# Mutating a minibinder against a putative HNH endonuclease

The starting design is an 84-residue minibinder that sits against its target, a retron system putative HNH endonuclease from Nostoc, using its second helix, the following loop and its third helix. All structures and binding effects here are model predictions, and experiments might disagree.

Target sequence (possibly one domain): MKYIKKSQEPEKFTNWKALENDDWKPNWDDNFQTPEKPVVHDALLKEQGYICCYCGMRITKETSHIEHLKPRSTYPNLALEYTNLIASCQGESEEPPTVPVHCGHKKKYWYDENLMVSPLEINCADFFKYPASGEIQPTDNPSKKAVAETTIKKLALDIDKLQKMRRVA

Starting binder: QRLTAYELMLRAMKAQGMSPEAIAEYKYVNRDIPYDPDETEAERRFHLERNRRHLEFQLRREGWSERDREAMRALLAEVRAALA

The predicted pose of the binder on its target:
Amino acid sequence: MKYIKKSQEPEKFTNWKALENDDWKPNWDDNFQTPEKPVVHDALLKEQGYICCYCGMRITKETSHIEHLKPRSTYPNLALEYTNLIASCQGESEEPPTVPVHCGHKKKYWYDENLMVSPLEINCADFFKYPASGEIQPTDNPSKKAVAETTIKKLALDIDKLQKMRRVA
Amino acid sequence: QRLTAYELMLRAMKAQGMSPEAIAEYKYVNRDIPYDPDETEAERRFHLERNRRHLEFQLRREGWSERDREAMRALLAEVRAALA
């Protein structure tokens, strides 16, 4: 997991949200689509260096989605907050997957401020070790180990697909 | 095996003869929906409501062919009936 330094949100996104009035509210599910959604998606990809926020695999707009760090089902007030938006890989095909689901699609609606390592925290990399085998392991630090273990499990970061990918990289 | 709300929508869009461009827009807009064959009834209803809102939004936009608009109207009627 690599730290993501958030940039300022795209001006087109700011201006779109500012159109709010008594008859129209910006809303993720109702009206956040083309053309504004691709602009935000491109900005997230650029600030992340075209890697998944969780597993670090290379992604494009076609192989990723805009991820809510804090899910909109329980944090609706953050649904359009740019600092809560990141890009995640799809973790599998759109058909029934042939490998375990991982990253944002494994996470689904889960978030825990105490048990999730956030890619938006500057020290997030301190929670993980990456031996030459391509494994991801929790840090040996006792105060961080449970958080790291929970994050690996909830995002399925230790699956064979991702281990093989890290060995090649 | 029970199809997810996303899978049902994709099958219905193809059955209505929607253009590749209209199907690609739906796929793009809904890339944040996790594949979950075990989705709960509440999750399934949330996603069906999202499918209804998608069609309503797309019908308000300019640029779709009349064939795509007719297919979207027919599908919207099916989705509304499923939600009733």

Residues belong to the binder unless labelled as the target's. On helix 2, Tyr28 lies against target Lys37, Pro38 and Lys61. In the loop, Asp32 and Asp36 pair with target Arg72 and Lys108. On helix 3, Arg50 and Arg53 pair with target Asp29 and Asp30.

Each variant is compared with its parent, the best design so far.

## p.Glu25Leu

Q: Is the p.Glu25Leu variant predicted to bind worse than its parent?

A: No, they're comparable. On helix 2, glutamate hydrogen-bonds to target Thr34, which leucine only grazes. That bond seems dispensable here, and the parent stays.

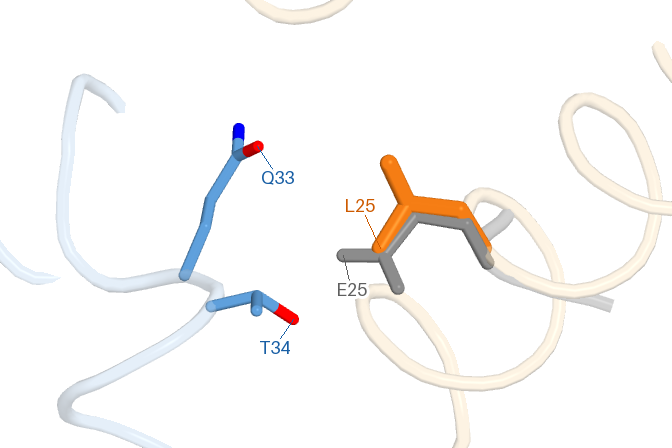
p.Glu25Leu beside target Gln33 and Thr34, with the old side chain gray, the new one orange and target residues blue. Dashes in these pictures mark polar contacts in a single prediction; the text counts only contacts that most of the models share.

## p.Gln58Arg

Q: Does p.Gln58Arg impair predicted binding?

A: No, it improves it. This helix 3 position gives up its hydrogen bond to target Gln33, but His54 gains one, and Arg61 bonds to the backbone of target Thr34. The benefit may come through these neighbours. This variant becomes the parent.

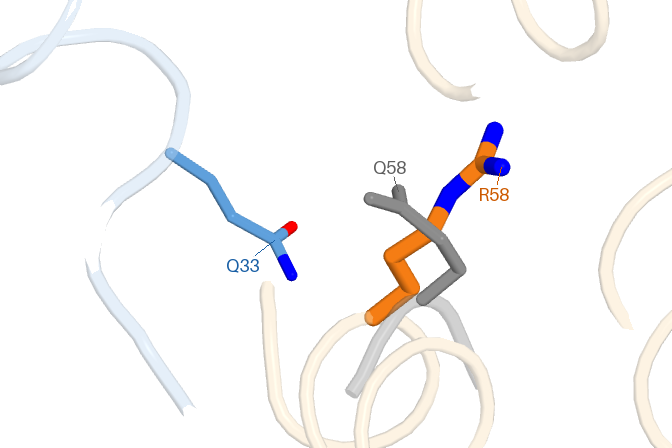
p.Gln58Arg beside target Gln33.

## p.Pro34Leu

Q: Weaker or stronger in the model: the binder with p.Pro34Leu?

A: Much weaker. The loop proline rests on target His105 and Lys108, while leucine keeps only His105. Despite new contacts with target Lys108 and Tyr109 elsewhere, Glu25, Tyr28 and Asp32 all lose interactions. Proline's rigid ring probably shapes the loop, and it stays.

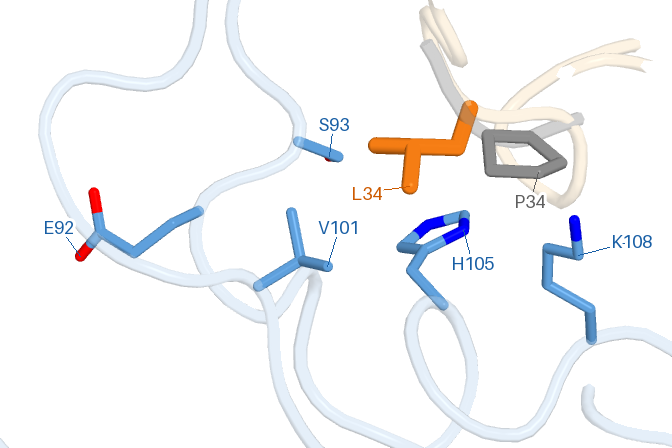
p.Pro34Leu with target residues including His105 and Lys108.

## p.Tyr26Phe and p.Arg31Lys

Q: Would p.Tyr26Phe with p.Arg31Lys be a predicted gain or loss?

A: A gain. Position 26, on helix 2, has no lasting target contact either way. In the loop, Lys31 sheds arginine's packing on target Glu62, His65 and Gln90, and bonds to the backbone of target Glu62 and Ser64 rather than Lys61 and Glu62. Phe57 also gains contact with target Trp24. Neither mutation can be credited alone, and both carry forward.

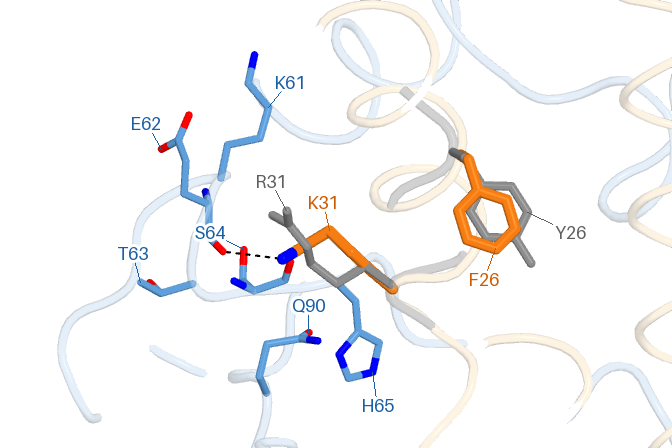
p.Tyr26Phe and p.Arg31Lys with target Lys61 through His65 and Gln90.

## p.Glu7Gln

Q: Is the p.Glu7Gln variant expected to bind worse than its parent?

A: No, about equally. On helix 1, glutamate has no stable target contact and glutamine merely brushes target Glu95, so this charge seems to matter little. The parent stays.

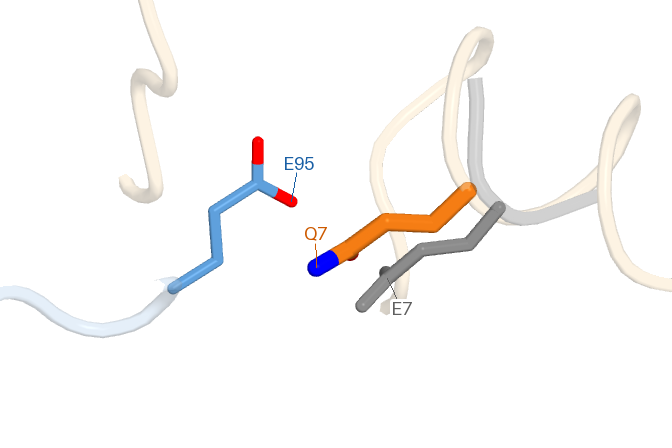
p.Glu7Gln beside target Glu95.

## p.Arg61His

Q: Does p.Arg61His impair modelled binding?

A: Yes, binding is impaired. From the loop after helix 3, arginine forms a salt bridge with target Glu36 and bonds to the backbone of target Thr34. Histidine, shorter and mostly neutral, does neither, and His54 and Phe57 lose hold of target Gln33. Reach and charge probably both count, and Arg61 stays.

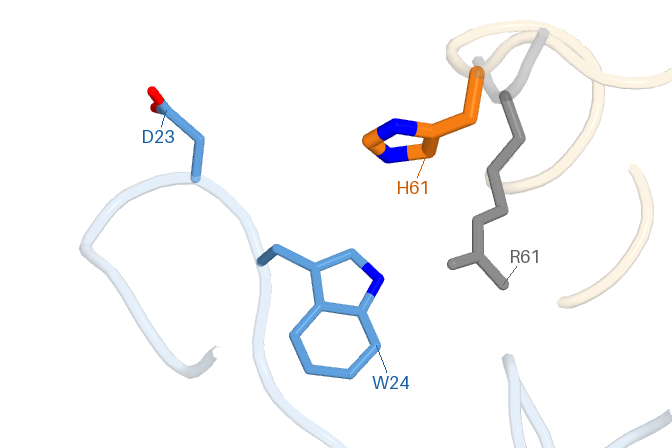
p.Arg61His near target Asp23 and Trp24, with the old binder laid onto the new pose.

## p.His54Gln

Q: Weaker or stronger, as predicted: the binder with p.His54Gln?

A: Stronger. On helix 3, histidine presses against target Asp29, Asp30 and Asn31 and hydrogen-bonds to target Gln33 and the Asp29 backbone. Glutamine keeps only the backbone bond. The contacts do not explain the gain, though a flexible amide may fit this polar loop more easily. The mutation carries forward.

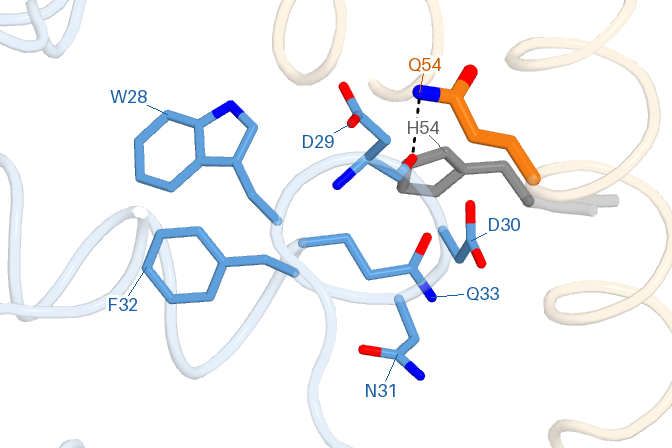
p.His54Gln beside target Trp28 through Gln33.

## p.Glu25Thr

Q: Would p.Glu25Thr be a computed gain or loss?

A: A loss. In this parent, Glu25 lies against target Thr34 and bonds to its side chain and backbone. Threonine loses touch, and Phe57 leaves target Trp24. Since leucine was tolerated in an earlier parent, length or helix preference may matter more than charge. Glu25 stays.

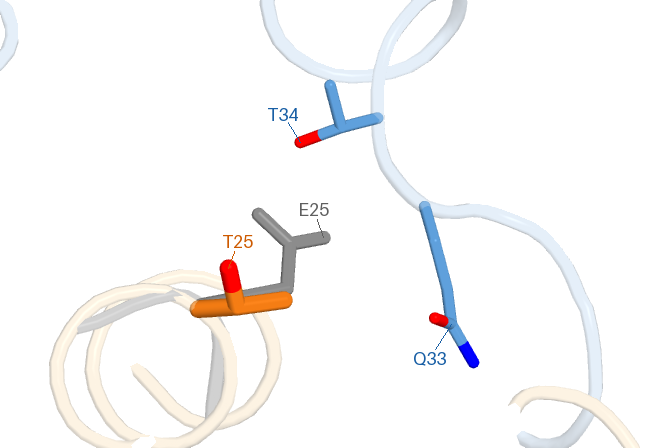
p.Glu25Thr beside target Gln33 and Thr34.

## p.Glu78Gln

Q: Is the p.Glu78Gln variant predicted to bind worse than its parent?

A: No, they're comparable. Neither side chain engages the target from helix 4, and added contact between Gln54 and target Asp30 brings no evident benefit. The parent stays.

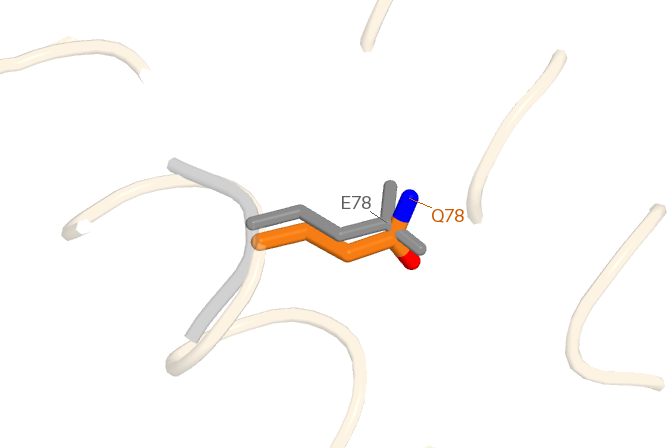
p.Glu78Gln, with no target residue close enough to draw.

## p.Lys31Ser

Q: Does p.Lys31Ser impair predicted binding?

A: No, binding is left intact. Serine retains a main-chain bond to target His105 but loses lysine's hydrogen bonds to target Glu62, Ser64 and Gln90, plus a salt bridge with target Glu94 seen in this parent. A long, charged side chain appears optional, but Lys31 stays.

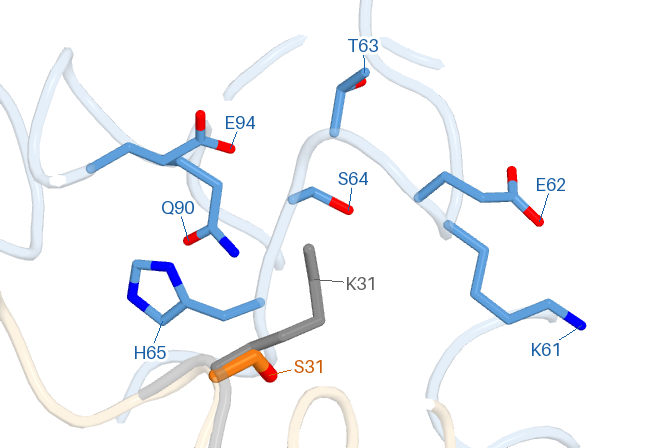
p.Lys31Ser with target residues including Glu62, Ser64, Gln90 and Glu94.

## p.Val29Ile

Q: Weaker or stronger in the model: the binder with p.Val29Ile?

A: Neither. Both branched side chains rest on target Gln33 from helix 2, and the main-chain bond to target Lys37 persists. The extra carbon apparently adds little, and valine stays.

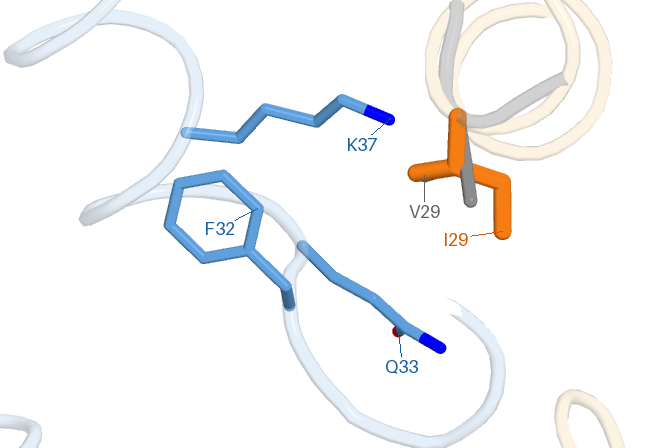
p.Val29Ile beside target Phe32, Gln33 and Lys37.

## p.Asp32Ser

Q: Would p.Asp32Ser be a predicted gain or loss?

A: Neither one. The loop aspartate bonds to target Trp28 and pairs with target Arg72, whereas serine lies against target His65. Arg50 loses its salt bridge with target Asp29 but also escapes the like charges of target Lys37 and Arg72, so the effects may cancel. The parent stays.

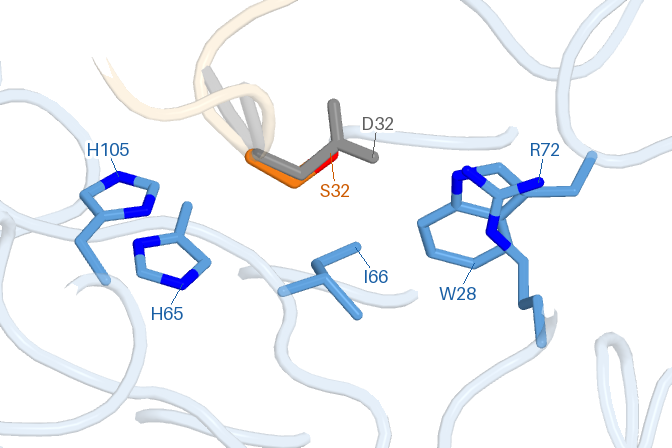
p.Asp32Ser with target residues including Trp28, His65 and Arg72.

## p.Tyr28Gln and p.Asp36Tyr

Q: Is the variant with p.Tyr28Gln and p.Asp36Tyr expected to bind worse than its parent?

A: Yes, far worse. The pair removes the ring lying across target Lys37, Pro38, His41 and Lys61, and the charge that pairs with target Lys108. The variant cannot be placed reliably, so its contacts are unknown and neither mutation can be blamed alone. Both are dropped.

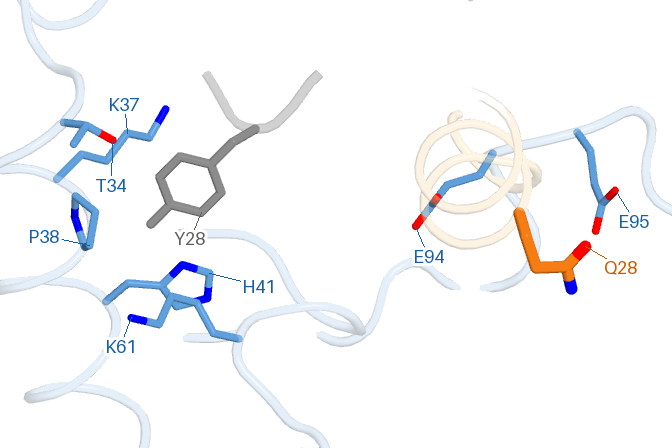
p.Tyr28Gln near target Lys37, Pro38, His41 and Lys61, with the variant laid onto the parent's pose.

## p.Ile33Val

Q: Does p.Ile33Val impair modelled binding?

A: No, it is unchanged. Either loop residue only skims target His105, and Pro34 slips off target Lys108 at no apparent cost. Isoleucine stays.

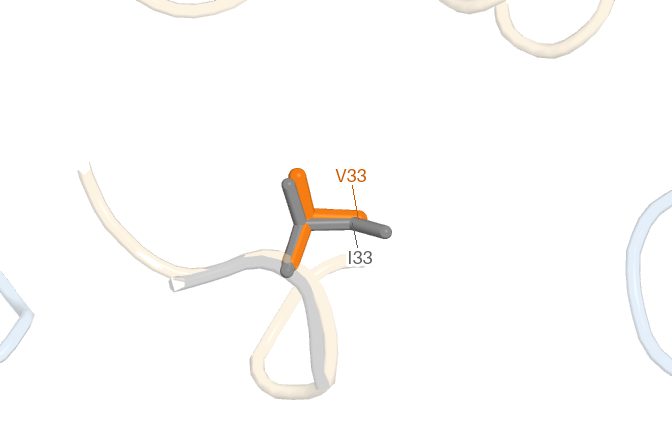
p.Ile33Val, with no target residue close enough to draw.

## p.Lys31Asn

Q: Weaker or stronger, as predicted: the binder with p.Lys31Asn?

A: Neither. Asparagine loses target Glu62 and Glu94, but keeps hydrogen bonds to target Ser64, Gln90 and His105 and settles against target His65. Like serine, it suggests that this position accepts varied polar side chains. The parent stays.

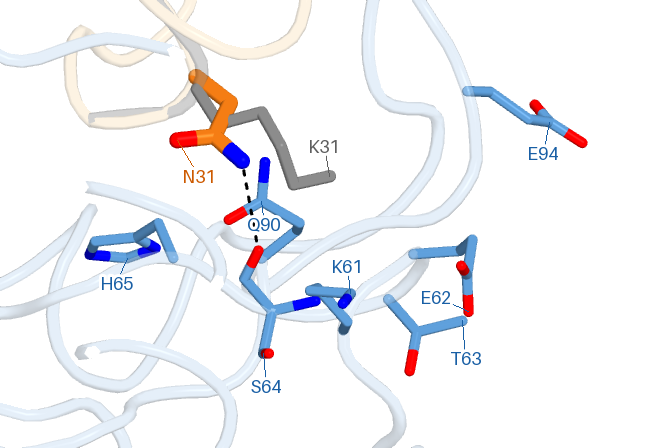
p.Lys31Asn with target residues including Ser64, His65 and Gln90.

## p.Tyr28Thr

Q: Would p.Tyr28Thr be a computed gain or loss?

A: A large loss. Tyrosine spans target Lys37, Pro38, His41 and Lys61 and hydrogen-bonds to that histidine, while threonine hardly reaches the first two. A broad ring probably suits this surface of proline and lysine carbons. This single mutation shows that position 28 is sensitive by itself, and tyrosine stays.

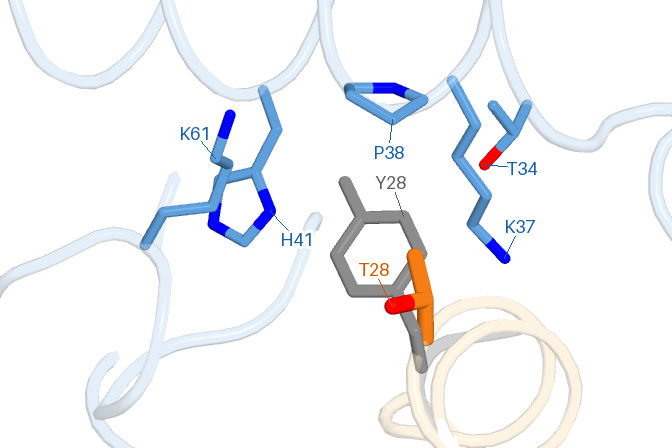
p.Tyr28Thr with target Thr34, Lys37, Pro38, His41 and Lys61.

## p.Ala15Glu

Q: Is the p.Ala15Glu variant predicted to bind worse than its parent?

A: No, it's better. Neither residue holds a target contact from helix 1. Elsewhere, Tyr35 leaves target Ser93, Glu95 and Pro96 to join Pro37 on target Val99, and Gln54 meets target Asp30. Any effect seems indirect, and its cause is unclear. The mutation is kept.

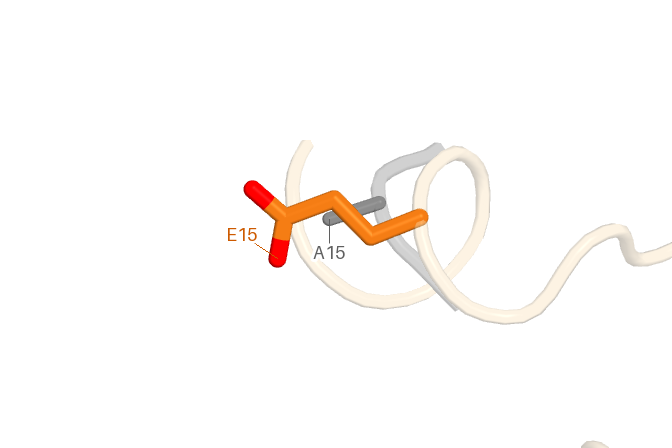
p.Ala15Glu, with no target residue close enough to draw.

## The resulting design

The best design carries p.Ala15Glu, p.Tyr26Phe, p.Arg31Lys, p.His54Gln and p.Gln58Arg. It is predicted to bind far better than the start, with a confidently modelled interface.

Final binder: QRLTAYELMLRAMKEQGMSPEAIAEFKYVNKDIPYDPDETEAERRFHLERNRRQLEFRLRREGWSERDREAMRALLAEVRAALA

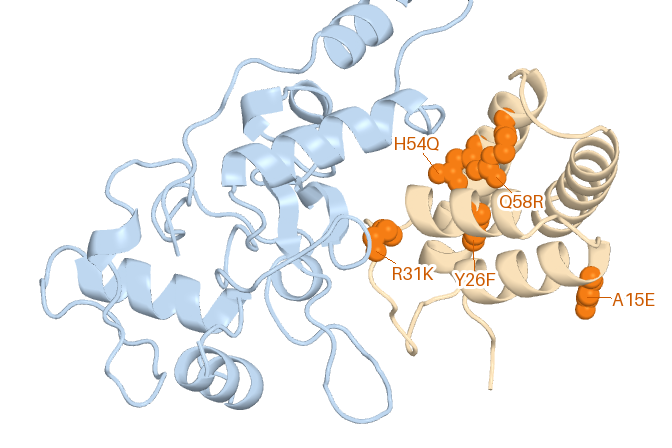
The final complex, with the target pale blue, the binder pale orange and side chains that differ from the start as orange spheres.

## What this target wants

The predictions favor tyrosine at 28 to cover the patch around target Pro38 and His41, a rigid proline at 34 against target His105, and a long, positive arginine at 61 for target Glu36. They prefer glutamine to histidine at 54, arginine to glutamine at 58 and glutamate to alanine at 15, the last two probably indirectly.

Arg50, Arg53 and Asp36 complement target Asp29, Asp30 and Lys108, while Phe57 rests on target Trp24, Asn31 and Gln33, though no variant tests these individually. Position 31 accepts several polar residues, 32 tolerates serine, and 29 and 33 take valine or isoleucine.

The predictions argue against shrinking Tyr28, placing leucine at 34 or histidine at 61, and shortening Glu25 to a threonine that no longer reaches target Thr34.